Q: What is the target?

A: It is a DUF3870 domain-containing protein from Actinomycetes, possibly just one domain of it.

Q: Which site does the binder cover, starting from these sequences?

Target: MSREVLVVGYAKLPQETAARALYGTLAVGAIVQVGEHTVVDAWTTLATPQTNAWVSTRLIGTNLLTAPDAFIDEIQTNYWGGARAAICQAFRDMVRRYHDNLESERTAQPR

Starting binder: RELTPRERRALRRFKRAFERFAETNRRYGESGSPEDEALRDEAFREMEETQREFNEILREDAQ

Co-folded model of the target and the binder:
């Protein structure tokens, strides 16, 4: 039976102008199939449902071990919004957390 | 593969907590108030708890 995990990555959203700029944490969550290291479901804390769905859809299918840069390239090329850098940062944090937990399990259960 | 009913229920709990965190985080970002920060922090703790619960169920079901 394939094993899945839920992993979440975080980034600070950039502050805007001196007016009431949005301040906070962007979160990107994913269910990852550990055997293939692929994202099978995803969500973000992006404010609008359409933006959340757009980014989440492009996360699905991403291989967090062999090809994580595919998602980064997609966002950098096609996401023309103020959260671009934060989306990439949260994704990289998610990848790092995934790798760290995967390595911790291998170390704890080398057999 | 499709999630089991137990897995789907746990995922729904996580998704609701994730959305609550998103909402309270936006409110805190606008207000900067200690009250909104506390609500955001409470929502974050709930999200982490539901994440752990879902991962435990996934682990149990994988055995």

A: The two helices of this 63-residue minibinder lie across target strands carrying L6, V8, Y10, I31 and W43, and reach the neighbouring loops. All structures and binding effects described here are computed, not measured.

Q: How does the first candidate, with binder mutations N25S and R27A, fare?

A: It brings a large predicted gain and becomes the running best. In the first helix, S25 keeps the asparagine's hydrogen bond to the backbone of target T25, with less packing. Position 27 has no steady target contact either way. Alanine may favor the helix, but the contacts don't explain the gain, and neither mutation can be credited alone.

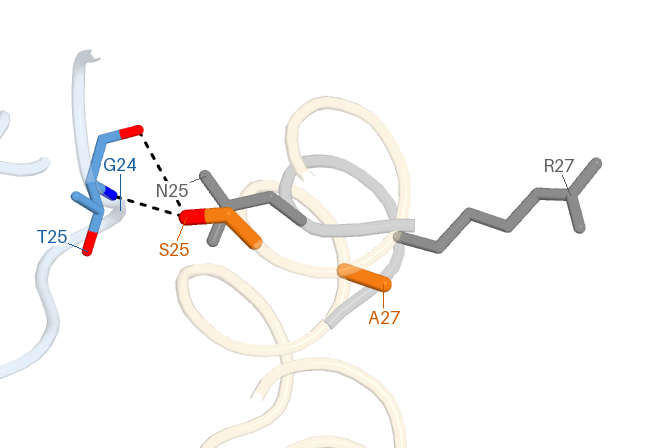
N25S and R27A near target G24 and T25, with old side chains gray, new ones orange and target residues blue. Here and below, any dashes link polar atoms that lie close in one sampled model; the text counts only contacts that most of the models share.

Q: What about F14W, in the same helix?

A: It comes out ahead in the prediction and is carried forward. Like phenylalanine, tryptophan rests against target L6, V8 and W43, and its larger ring probably covers this hydrophobic patch more fully. The gain comes even though binder S25 loses its hydrogen bond.

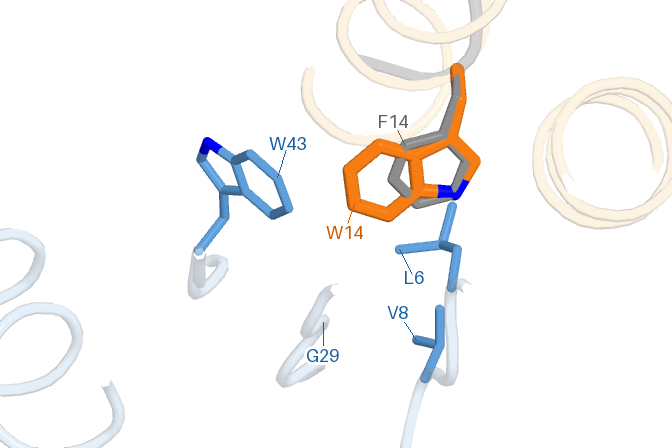
F14W with target L6, V8, G29 and W43.

Q: And F18S with R26Q?

A: The pair ranks far lower, with no reliable binding pose. In the running best, binder F18 lies against target A27, W43, T44 and T45, while R26 hydrogen-bonds to the target's T45 backbone and touches its A47. Removing a well-surrounded ring plausibly leaves a hollow, though the shorter glutamine may also contribute.

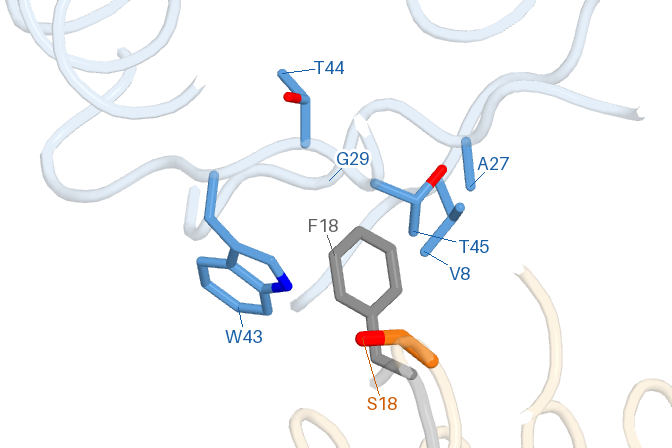
F18S with target V8, A27, G29, W43, T44 and T45.

Q: What does Q51M do in the second helix?

A: It is predicted to be tolerated, ranking about level, and is not kept. Methionine gives up glutamine's hydrogen bond to the target's L6 backbone but touches both L6 and V8. Binder S25 and S31 gain hydrogen bonds, while binder F21 slips off target A27. These exchanges may roughly cancel.

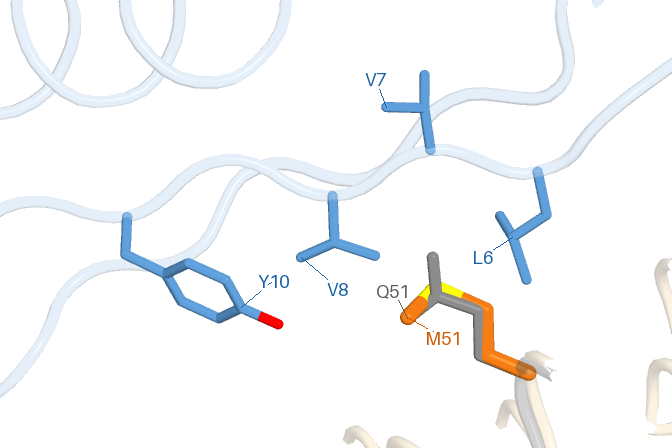
Q51M with target L6, V7, V8 and Y10.

Q: How do K15L and S25H compare with the running best?

A: Together they give a predicted loss. Leucine leans on target W43 as lysine does, and histidine adds a backbone hydrogen bond to the existing contact with target T25. However, binder F21 loses touch with target Y10 and A27. The bulkier histidine may shift the helix, but the two effects can't be separated.

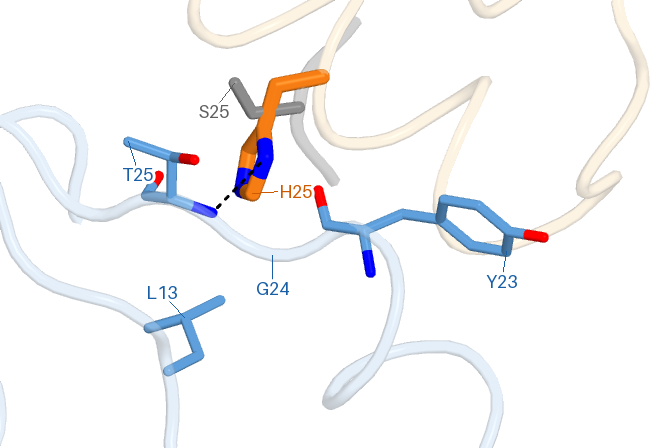
S25H with target L13, Y23, G24 and T25.

Q: What happens with Q51F and L58F?

A: This candidate falls far behind, and the prediction finds no convincing pose. Binder Q51 normally hydrogen-bonds to the target's L6 backbone, and L58 sits against target E4 and V5. Two rigid rings may be hard to fit along that strand.

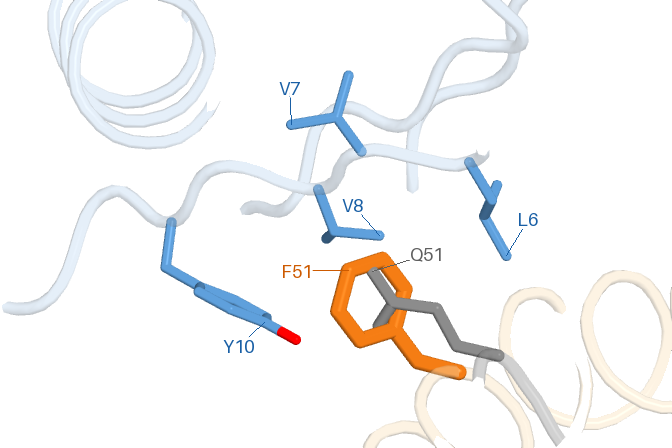
Q51F with target L6, V7, V8 and Y10.

Q: And F21E with A62V?

A: They are predicted to be very damaging, leaving the binder's placement uncertain. Binder F21 ordinarily contacts target Y10, T25 and A27, and A62, near the chain's end, meets target R3. Swapping an interface ring for a charge seems the likelier cause, although valine's share is unknown.

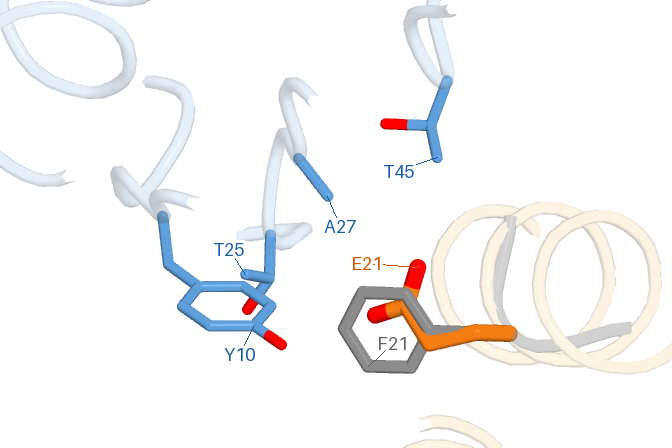
F21E, laid onto the earlier design's pose, with target Y10, T25, A27 and T45.

Q: What does N55V do on its own?

A: It causes a large predicted loss, and no dependable pose emerges. In the second helix, asparagine both touches target L6 and hydrogen-bonds to its backbone. Valine's side chain cannot make that bond, which suggests a polar link helps position the helix.

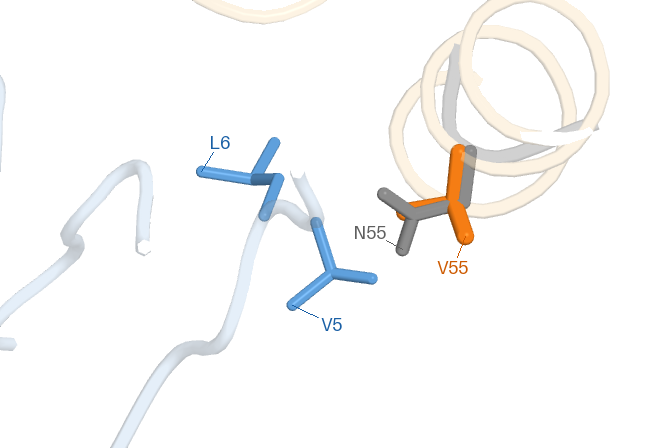
N55V, laid onto the earlier design's pose, with target V5 and L6.

Q: What about Q51F without L58F?

A: It ranks lower, though less severely than the pair. The ring touches target L6, V7 and V8, but glutamine's hydrogen bond goes, as does binder F21's contact with target A27. Methionine loses both too and holds level, so the ring's bulk or rigidity is the likelier problem. The comparison also suggests that L58F adds damage in the pair.

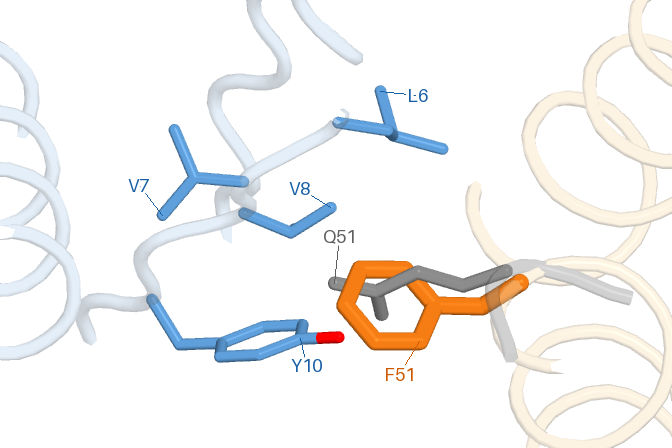
Q51F with target L6, V7, V8 and Y10.

Q: How do R26M and F54W fare?

A: The predicted loss is large, with no trustworthy pose. Methionine cannot reproduce binder R26's hydrogen bond to the target's T45 backbone, and tryptophan may crowd the spot where F54 meets target L6 and I31. Either could be responsible.

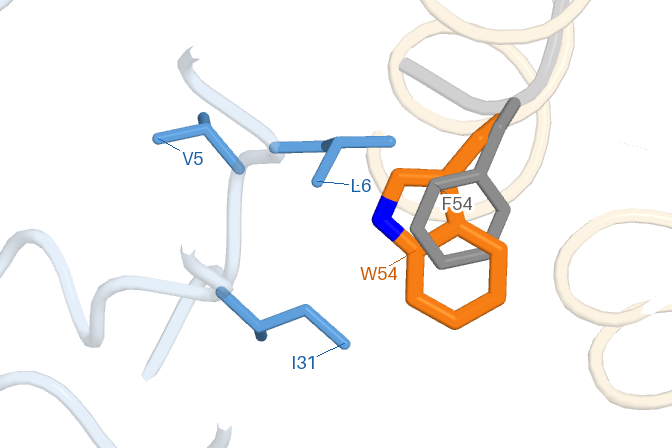
F54W with target V5, L6 and I31.

Q: And F18T together with F21S?

A: That combination ranks far lower and has no well-defined pose. The two binder rings span the target surface from Y10 and T25 across A27 to W43 and T45. Small polar side chains probably leave much of it uncovered.

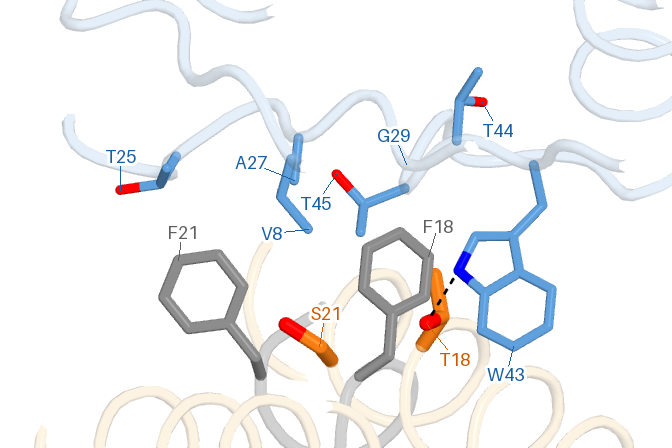
F18T and F21S with target V8, T25, A27, G29, W43, T44 and T45.

Q: What follows from K15V and Q51E?

A: They come out far behind in the prediction. The short valine loses lysine's contact with target W43. Glutamate touches target L6 and V8 but lacks glutamine's backbone hydrogen bond, and may pay a price for holding a charge beside nonpolar groups. Their separate costs are unknown.

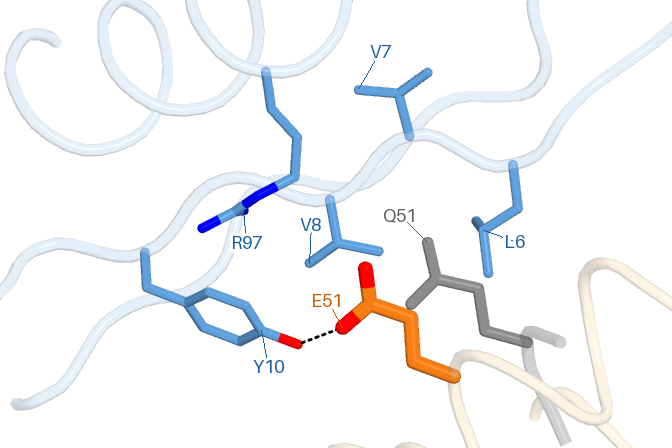
Q51E with target L6, V7, V8, Y10 and R97.

Q: What about G29S, late in the first helix?

A: The ranking is essentially unchanged, so the running best stays. Glycine only grazes target Q15, L22, Y23 and G24. Serine touches and hydrogen-bonds to target Q15, and binder S25 regains its bond to target T25. Such bonds at the rim may gain little over bonds to water.

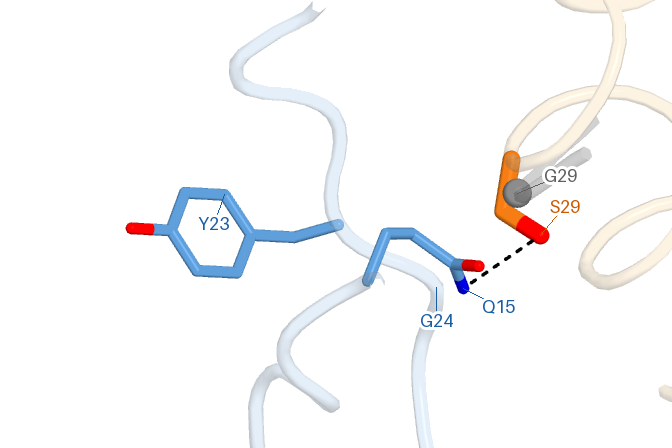
G29S with target Q15, Y23 and G24.

Q: Does R40K, in the second helix, make a difference?

A: It is predicted to be neutral and is not adopted. Arginine merely brushes target T25, and lysine makes no lasting contact. With the charge preserved and little contact to lose, this position appears peripheral.

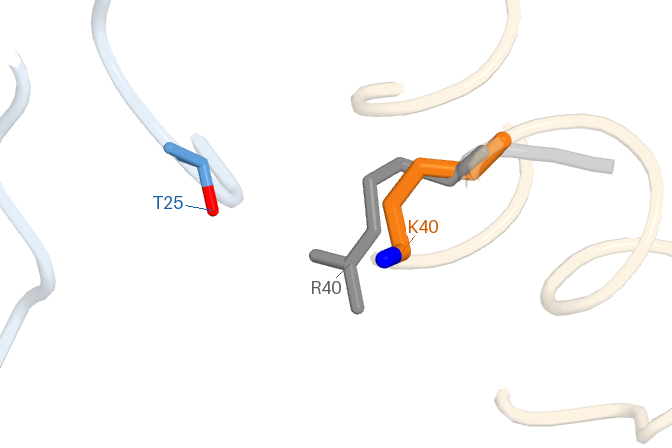
R40K with target T25.

Q: And N55D?

A: It is predicted to be strongly damaging, with no reliable pose. Aspartate is about the size of asparagine, but it is charged and cannot donate a hydrogen bond. Together with the valine result, this suggests the target's L6 backbone needs the neutral amide as its partner.

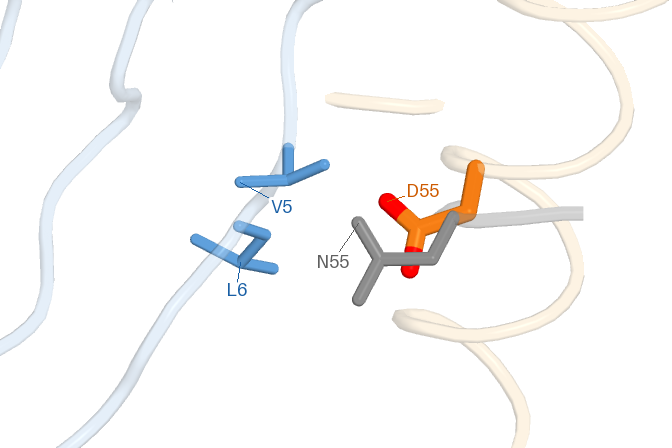
N55D with target V5 and L6.

Q: How does the candidate with F54Y and L58Y rank?

A: It ranks lower. Binder Y54 retains the contacts with target L6 and I31, but Y58 leaves target E4 and V5 for R3. Binder W14 picks up target G29, while binder L11 loses target I31 and binder A62 loses target R3. The larger side chains may shift the binder, though neither can be blamed alone.

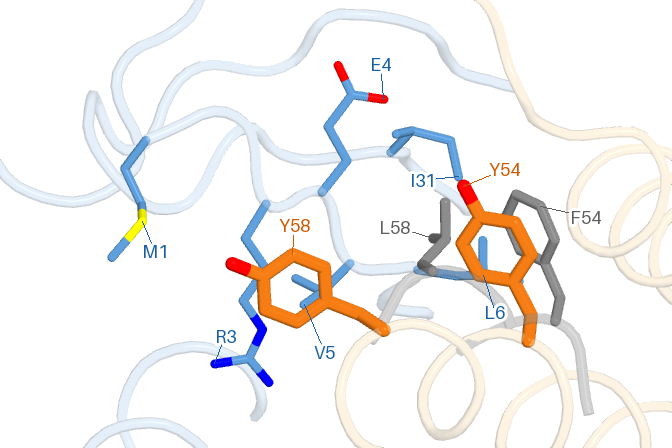
L58Y and F54Y with target M1, R3, E4, V5, L6 and I31.

Q: Which design is best overall?

A: The one carrying N25S, R27A and F14W. It ranks far higher than the start, and its interface is predicted with confidence.

Final binder: RELTPRERRALRRWKRAFERFAETSRAYGESGSPEDEALRDEAFREMEETQREFNEILREDAQ

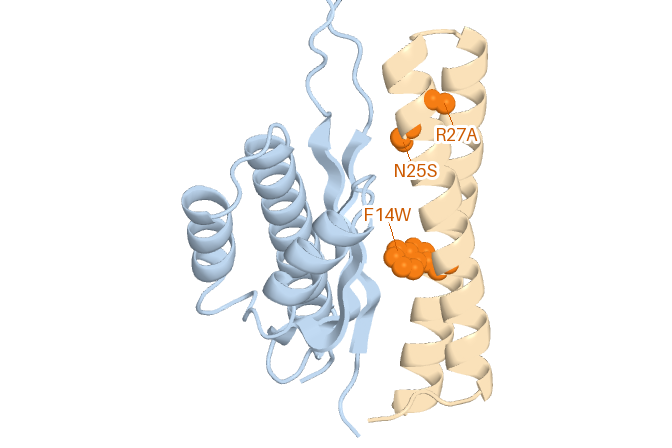
The final complex, with the target pale blue, the binder pale orange and side chains that differ from the start as orange spheres.

Q: What does this target want from a binder?

A: The predictions favor an aromatic face on the first helix. Tryptophan at binder position 14 covers target L6, V8 and W43, with F18 and F21 continuing the surface toward target T45 and Y10. They also favor S25 with A27, as a pair.

On the second helix, they favor asparagine at 55 for its hydrogen bond to the target's L6 backbone, and glutamine or flexible methionine at 51. Binder F54, L58, K15 and R26 are best retained, though that evidence comes only from paired mutations. Peripheral positions 29 and 40 tolerate the modest changes tried.

The predictions disfavor valine or aspartate at 55 and phenylalanine at 51. From paired mutations, they also argue against small polar or charged residues at 18 and 21, and bulkier rings at 54 and 58.